# Reading a nanobody's interface with a phage VRR-NUC protein

The target was a VRR-NUC domain containing protein from an uncultured Caudovirales phage, and the sequence used may be just one domain of it.

Target sequence: MLESSFATQIEHLLDLFGWRWCHYQPAIRQSGTWATPLKGSRGLPDYTATRDGRLVFAEIKGDNGRLSRDQKDWLDLLENTAAEVYVWYPYDLERVKETLR

The binder was a nanobody (VHH) of 115 residues, numbered here sequentially along the chain.

Starting design: QVQLQESGGGLVQAGGSLRLSCAVSGITKPFKTMYWYRQAPGKQRELVAIILSGDITNYADSAKGRFTISRDNTKNTVYLQMDNLKPEDTAVYYCNALRALGEYWGQGTQVTVSS

In silico complex, binder last:
């Protein structure tokens, strides 16, 4: 499954289960290259969501997606906080539903 | 190195109860999210129960009302209490733990429910 198709499913679940969420989307630059319009350390997880005192950071990947070093560094540091931190692949969909329910 | 060790499986008559344990070792911090899965012969592995931070729990429909996931972070142990067991609950039960940068599985424990 493509990452974009999986992202649509995740966003539907977030809406369905009443989460406040955002997705940091890459934007195409005038040069034709893609870049995330953020300052600071690269590799922040794509999704931030909150509900009922829970805070979730999630990176999503397609079936063959890989984490960059910057993404791994963010995930490792976030794991040491009280927030829930995930990397989700399409095969995780059942556990994603139960995590977000 | 992280290890998950399931125990408490066995043979039980229908209507009976079992309590599975999953002992976690080799960690410096507790897992926030832990799971029980099961796999019956000839079937795909399926989610049974999830326990999240703050001990929030959710269950697959087949387990709801009969199974209870819990944990004791002082012992680094997750439990699955299984009540009113049925022959269709016969499976190898697996403990699973998740970090953003790693996924860990136990070896499994056999549960057999006779009619």

The site on the target spanned two helical stretches, one running from K72 to N80 and the other from E94 to T99. It also took in the strand from E84 to V87, the strand residue R54 and nearby loops.

Nothing was measured in a lab: both the structures and the outcomes came from computational prediction. At each step, a script made replacements in the baseline, the best design up to that point, and the variant was compared with it.

## Step 1: K29R/R99G

K29R/R99G, in CDR1 and CDR3, was strongly disfavored by the calculation. The binder's K29 had hydrogen-bonded to the target's N80, whereas arginine lay against N80 and formed a salt bridge with D76. Glycine gave up most of R99's contact with the target's E79. That loss, or a floppier CDR3, may have outweighed the new bridge, but the two replacements were not separated.

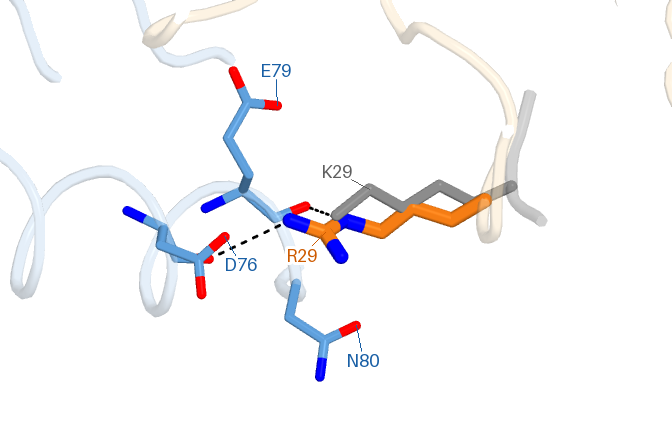
K29R near the target's D76, E79 and N80, with the old side chain gray, the new one orange and target residues blue. The close-ups each come from a single predicted structure, whose polar contacts are dashed; the description keeps to bonds found in a majority of the models.

## Step 2: A100L

A100L, in CDR3, gave a large predicted loss. Alanine had nestled against the target's L75 and V85 while its backbone hydrogen-bonded to E79. The leucine variant could not be placed reliably, so its contacts are unknown. The space may be too tight for it.

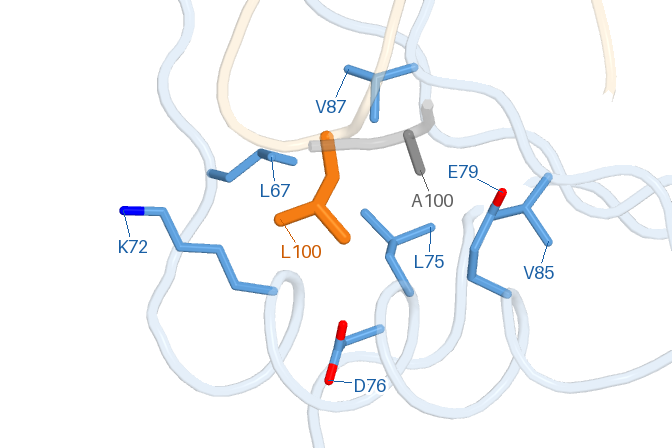
A100L with the target's L67, K72, L75, D76, E79, V85 and V87.

## Step 3: I56D

I56D, in CDR2, left the prediction about level. Isoleucine had rested against the target's R54. Aspartate might have paired with that positive charge, but it only grazed the arginine, suggesting that the original contact contributed little.

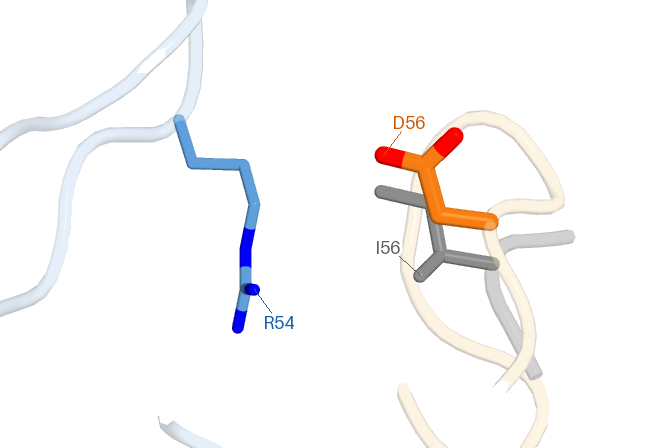
I56D beside the target's R54.

## Step 4: A100S

A100S came out far behind in the prediction. Serine kept alanine's contacts and added a hydrogen bond to the target's E79, while the binder lost the K32 salt bridge to E79 and L98's contact with Y86. A hydroxyl may be poorly suited to the nonpolar surroundings of the target's L75 and V85, even with a bonding partner nearby.

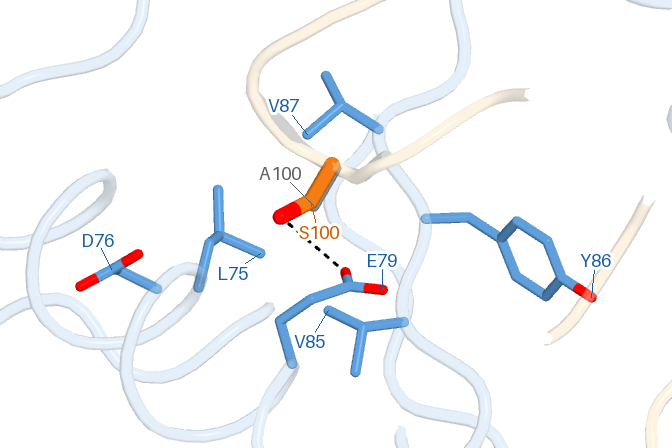
A100S among the target's L75, D76, E79, V85, Y86 and V87.

## Step 5: E103Q

The calculation was essentially indifferent to E103Q in CDR3. Glutamate's salt bridge with the target's R95 became a hydrogen bond from glutamine. A neutral polar partner apparently served about as well as a charged one.

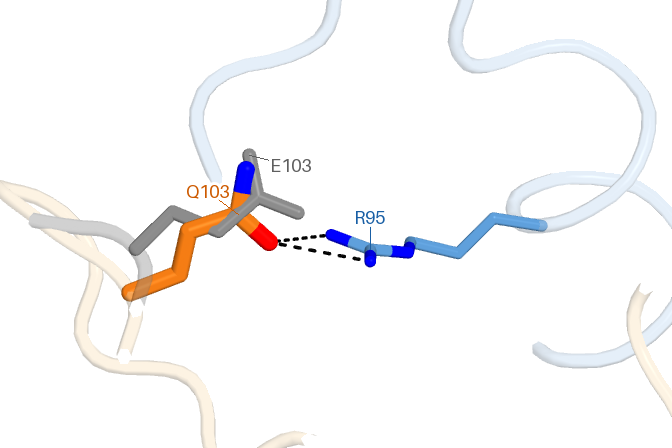
E103Q next to the target's R95.

## Step 6: L52R

L52R, in CDR2, was expected to reduce affinity. Leucine had leaned on the target's T99. Arginine kept that contact and bonded to the backbone of E98 and T99, but brought its positive charge close to the target's R54. Repulsion is a plausible cause, and the binder's T33 and N58 also lost their hydrogen bonds to the target.

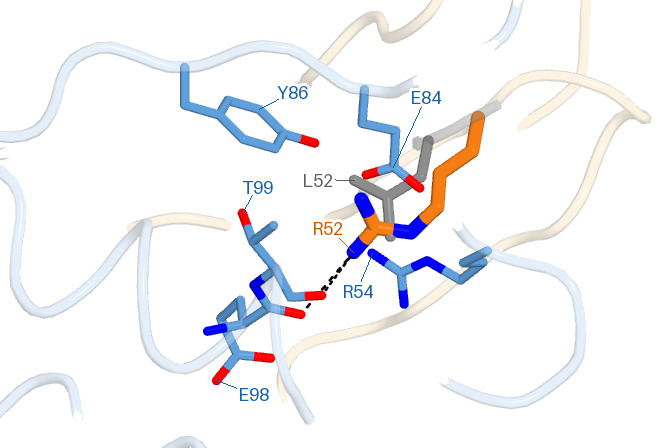
L52R with the target's R54, E84, Y86, E98 and T99.

## Step 7: L98P

With L98P in CDR3, the design came out behind in the prediction. Leucine had lain against the target's Y86, whereas proline merely brushed R95. The binder also lost K32's salt bridge and A100's contact with the target's V85. Proline probably covered too little surface, and its rigid backbone may have shifted the loop.

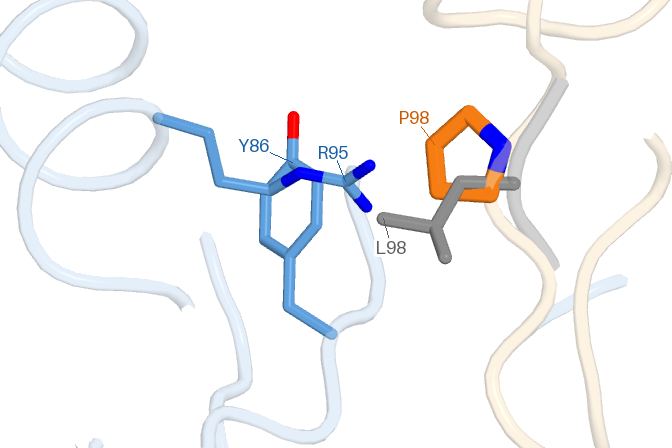
L98P near the target's Y86 and R95.

## Step 8: I56N

I56N made no appreciable difference to the prediction. Like aspartate, asparagine gave up isoleucine's packing and hardly reached the target's R54. Charged or neutral, a small polar residue seemed acceptable here.

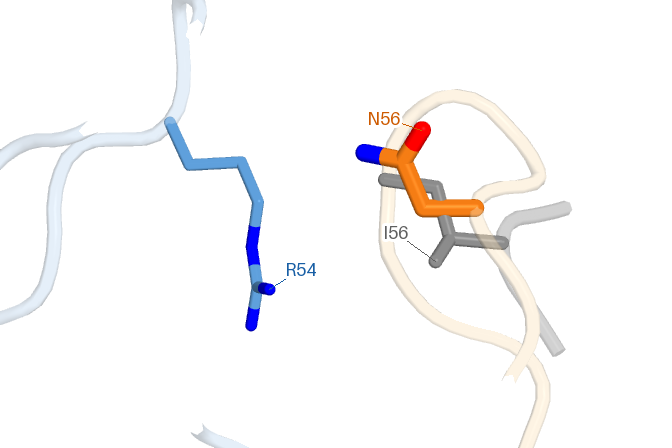
I56N beside the target's R54.

## Step 9: N58Y

The calculation disfavored N58Y in CDR2. Asparagine had hydrogen-bonded to the backbone of the target's E98 and touched R101. Tyrosine made only glancing contact with either. The ring, despite its size, apparently offered nothing to make up for the short amide's bond.

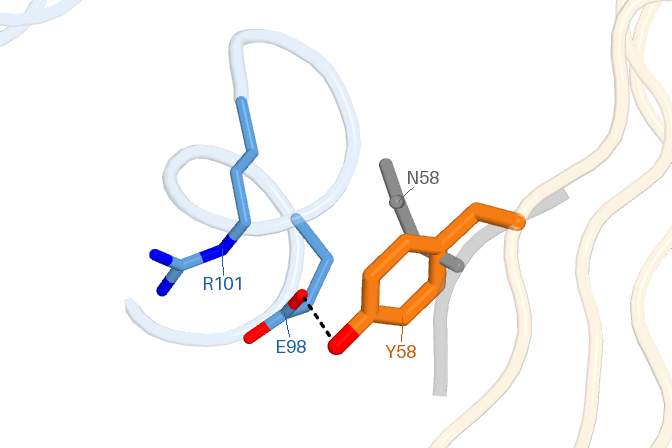
N58Y with the target's E98 and R101.

## Step 10: K29R/I56T

K29R/I56T finished roughly even with the baseline in the prediction. Arginine kept a hydrogen bond to the target's N80, lay along that residue and also bonded to the backbone of E79. Threonine had no lasting contact with the target. K29R was tolerated in this pairing, which points toward R99G as the likelier problem in step 1.

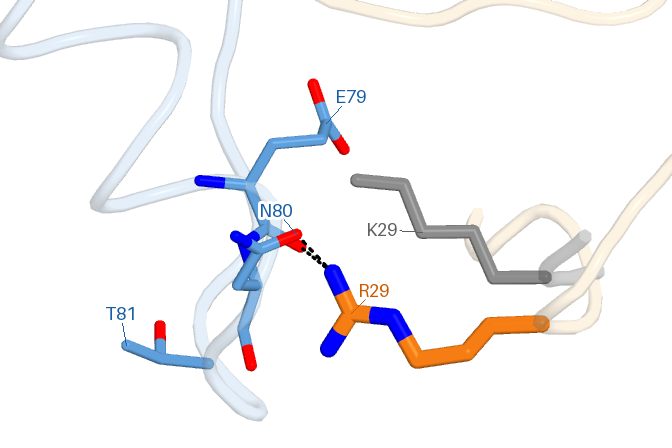
K29R near the target's E79, N80 and T81.

## Step 11: S53F/A100V

S53F/A100V, in CDR2 and CDR3, produced a predicted loss. Serine had scarcely reached the target's E84, and phenylalanine settled against A82. Valine retained alanine's contacts and pressed on E79, but the binder lost K32's salt bridge, L98's contact with Y86 and L101's with L75. Crowding at position 100 would fit step 2, although S53F may share the responsibility.

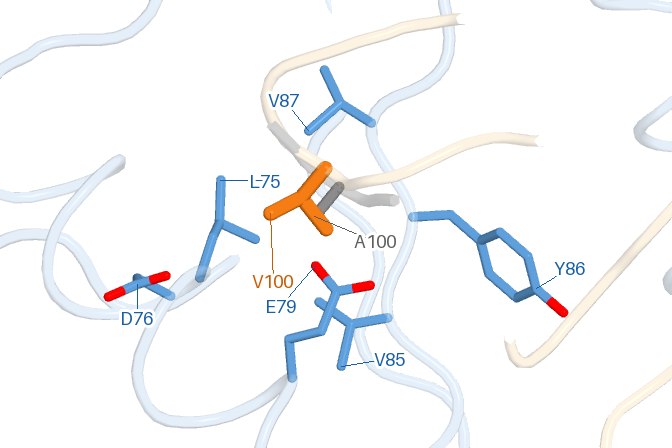
A100V among the target's L75, D76, E79, V85, Y86 and V87.

## Step 12: L101Y

L101Y, in CDR3, was neither favored nor disfavored by the calculation. Tyrosine preserved leucine's contacts with the target's K72, L75 and D76, reached L67 and hydrogen-bonded to D76. The binder gained a backbone bond from A100 to the target's V87 but lost K32's salt bridge. There seemed to be room for a ring, with no net benefit.

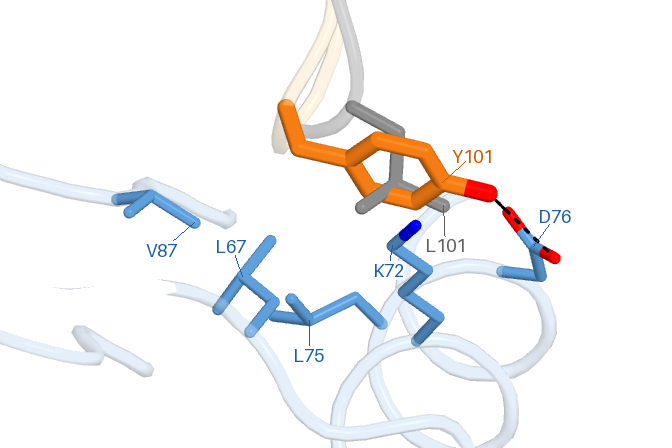
L101Y with the target's L67, K72, L75, D76 and V87.

## Step 13: K29R/I50V

K29R/I50V was expected to enhance affinity, and the pair entered the baseline. Arginine rested against the target's N80 in place of lysine's hydrogen bond. In CDR2, valine kept isoleucine's contact with the target's E98 but no longer reached T99, which now hydrogen-bonded to the binder's Y35. The binder's K32 and T33 also gained packing against A82 and Y86, respectively.

The smaller valine may have let the surfaces settle together. The level result with K29R in step 10 is consistent with that, but I50V was never tested alone.

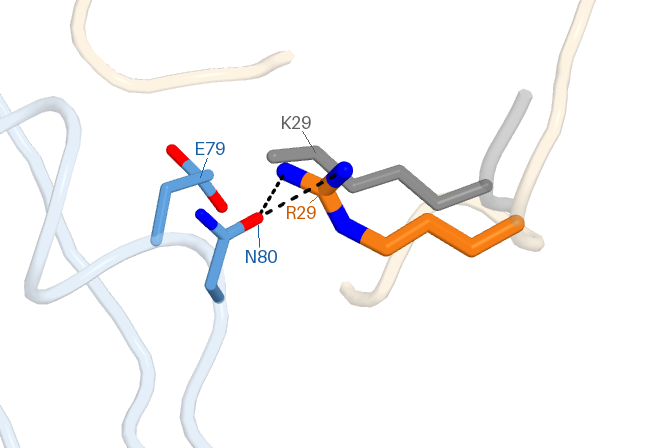
K29R beside the target's E79 and N80.

## Step 14: V50I/L52G

A large predicted loss followed V50I/L52G. The restored isoleucine touched the target's E98, as valine had, while glycine lost leucine's hold on T99. The binder's T33 also stopped packing against Y86. Stripping away the leucine probably left a gap, though undoing I50V may have contributed too.

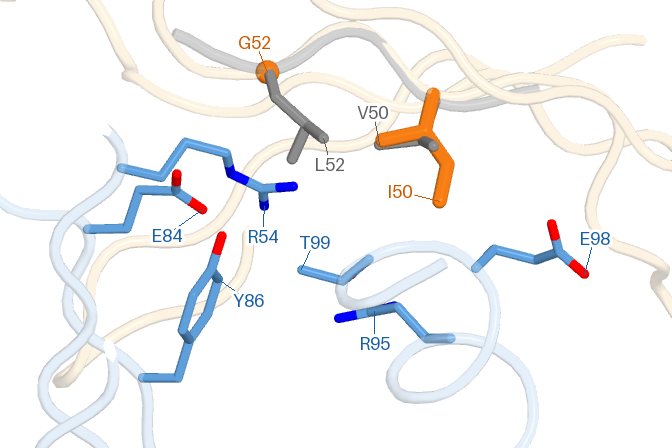
V50I/L52G with the target's R54, E84, Y86, R95, E98 and T99.

## Step 15: R29S/R99D

R29S/R99D fell far behind in the prediction. The binder's arginines had lain against the target's N80 and E79, respectively, and the variant yielded no trustworthy binding geometry. Aspartate at 99 could have been repelled by E79, and serine may have been too short to reach N80. As in step 1, R99 had been replaced, though again not alone.

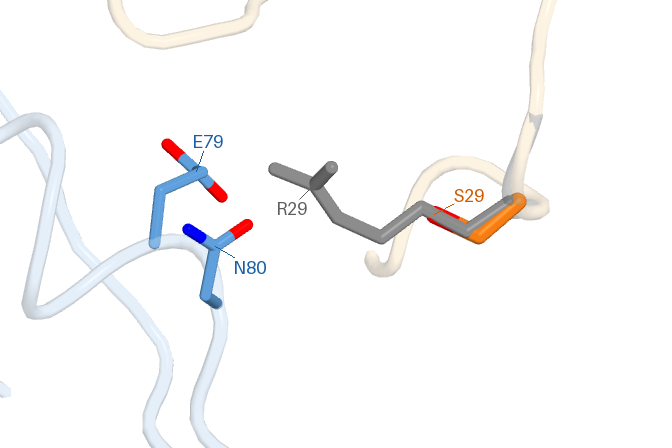
R29S near the target's E79 and N80, with the variant laid onto the earlier design's pose.

## Step 16: Y35F

Y35F, in CDR1, was favored by the calculation and joined the baseline. Phenylalanine kept the ring against the target's R95 but dropped tyrosine's hydrogen bond to T99, and the binder's S53 gained contact with E84. The contacts do not clearly explain the gain. Perhaps that bond had not repaid the cost of drawing a hydroxyl out of water.

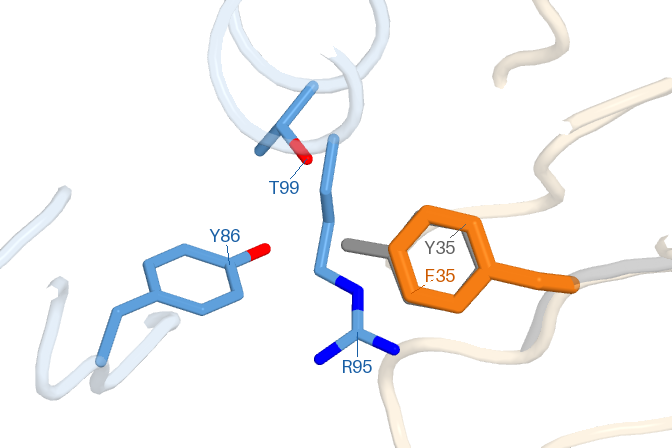
Y35F with the target's Y86, R95 and T99.

## Step 17: F35G/L101E

F35G/L101E was expected to reduce affinity sharply. Glycine removed the ring that had covered the target's R95. Glutamate lost leucine's packing and put a negative charge near the target's D76 and E79, while the binder's E103 ended up close to the target's D92. Both lost packing and repulsion were plausible causes, and their shares could not be separated.

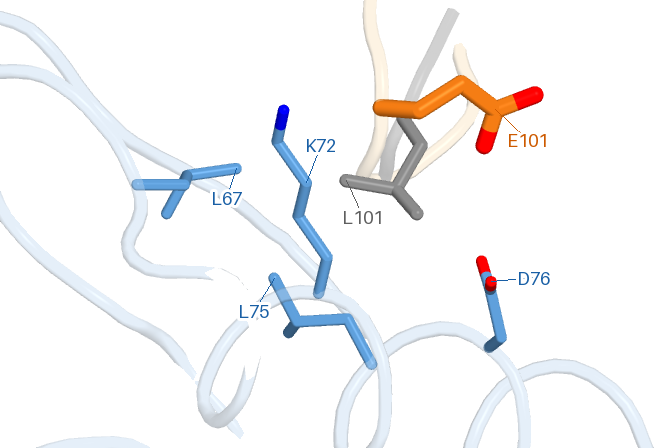
L101E near the target's L67, K72, L75 and D76.

## Step 18: L101K

The calculation weighed heavily against L101K. Leucine's fit against the target's K72, L75 and D76 gave way to a complex too uncertain to interpret. Lysine might have paired with D76, but K72 was also nearby. Together with the tyrosine and glutamate variants, this suggested that the position prefers a bulky, uncharged side chain.

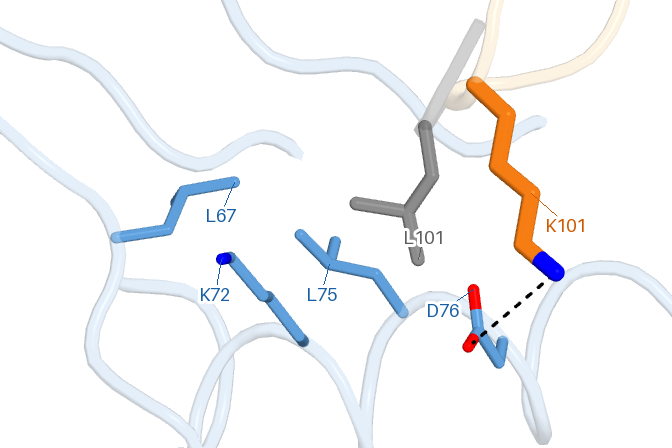
L101K near the target's L67, K72, L75 and D76.

## Step 19: L98Y

L98Y came out ahead in the prediction and was carried forward. Tyrosine kept the contacts that the baseline's leucine made with the target's Y86 and R95, and added a hydrogen bond to the backbone of V87. The binder lost S53's contact with E84 and N96's bond to R95. A broad ring with a polar tip probably suited this spot, where proline had offered neither.

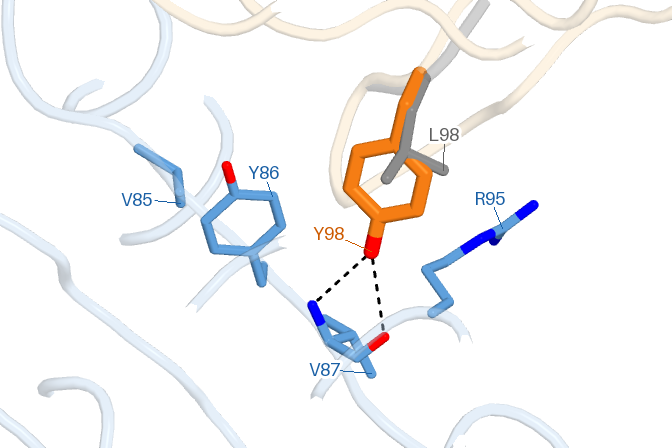
L98Y with the target's V85, Y86, V87 and R95.

## The final design

The best design overall carried K29R/Y35F/I50V/L98Y. It came out far ahead of the starting design in the prediction, with a confidently modelled interface.

Final sequence: QVQLQESGGGLVQAGGSLRLSCAVSGITRPFKTMFWYRQAPGKQRELVAVILSGDITNYADSAKGRFTISRDNTKNTVYLQMDNLKPEDTAVYYCNAYRALGEYWGQGTQVTVSS

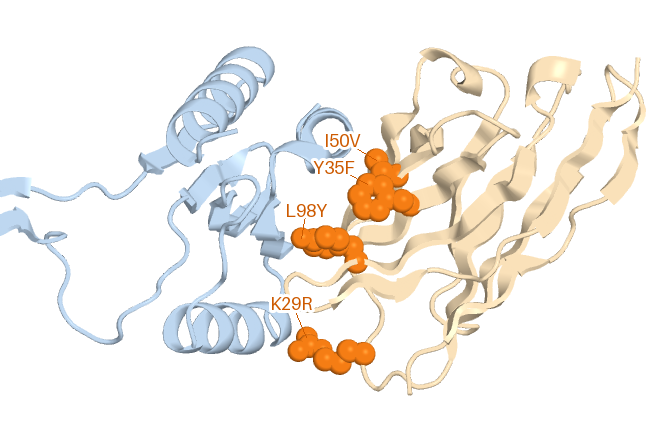
The whole final complex, with the target pale blue, the binder pale orange and the side chains that differ from the start as orange spheres.

## What this target wants from a binder

Around the target's L75 and V85, the predictions favored a small, nonpolar alanine at binder position 100 and a bulky, uncharged leucine or tyrosine at 101. They went against variants with a larger or polar residue at 100, or a charge at 101.

At the target's Y86 and R95, they favored aromatic rings: tyrosine at binder position 98, where proline did worse, and phenylalanine at 35. The binder's T33 and Y37 added hydrogen bonds there but were never varied.

Near the target's E79 and N80, the best model used the binder's R29, K32 and R99. K32, also never varied, bonded to the target's backbone and formed a salt bridge with E79. Both variants that replaced R99 fell far behind, so keeping it is the cautious reading.

Along the target's E98 and T99, the predictions favored leucine at binder position 52, asparagine at 58 and, with less certain credit, valine at 50. They argued against arginine at 52, near the target's R54, and tyrosine at 58. Position 56 was permissive, and 103 accepted glutamate or glutamine. Across the site, an added hydrogen bond did not by itself bring a predicted gain, and the size and polarity of each side chain seemed to matter more.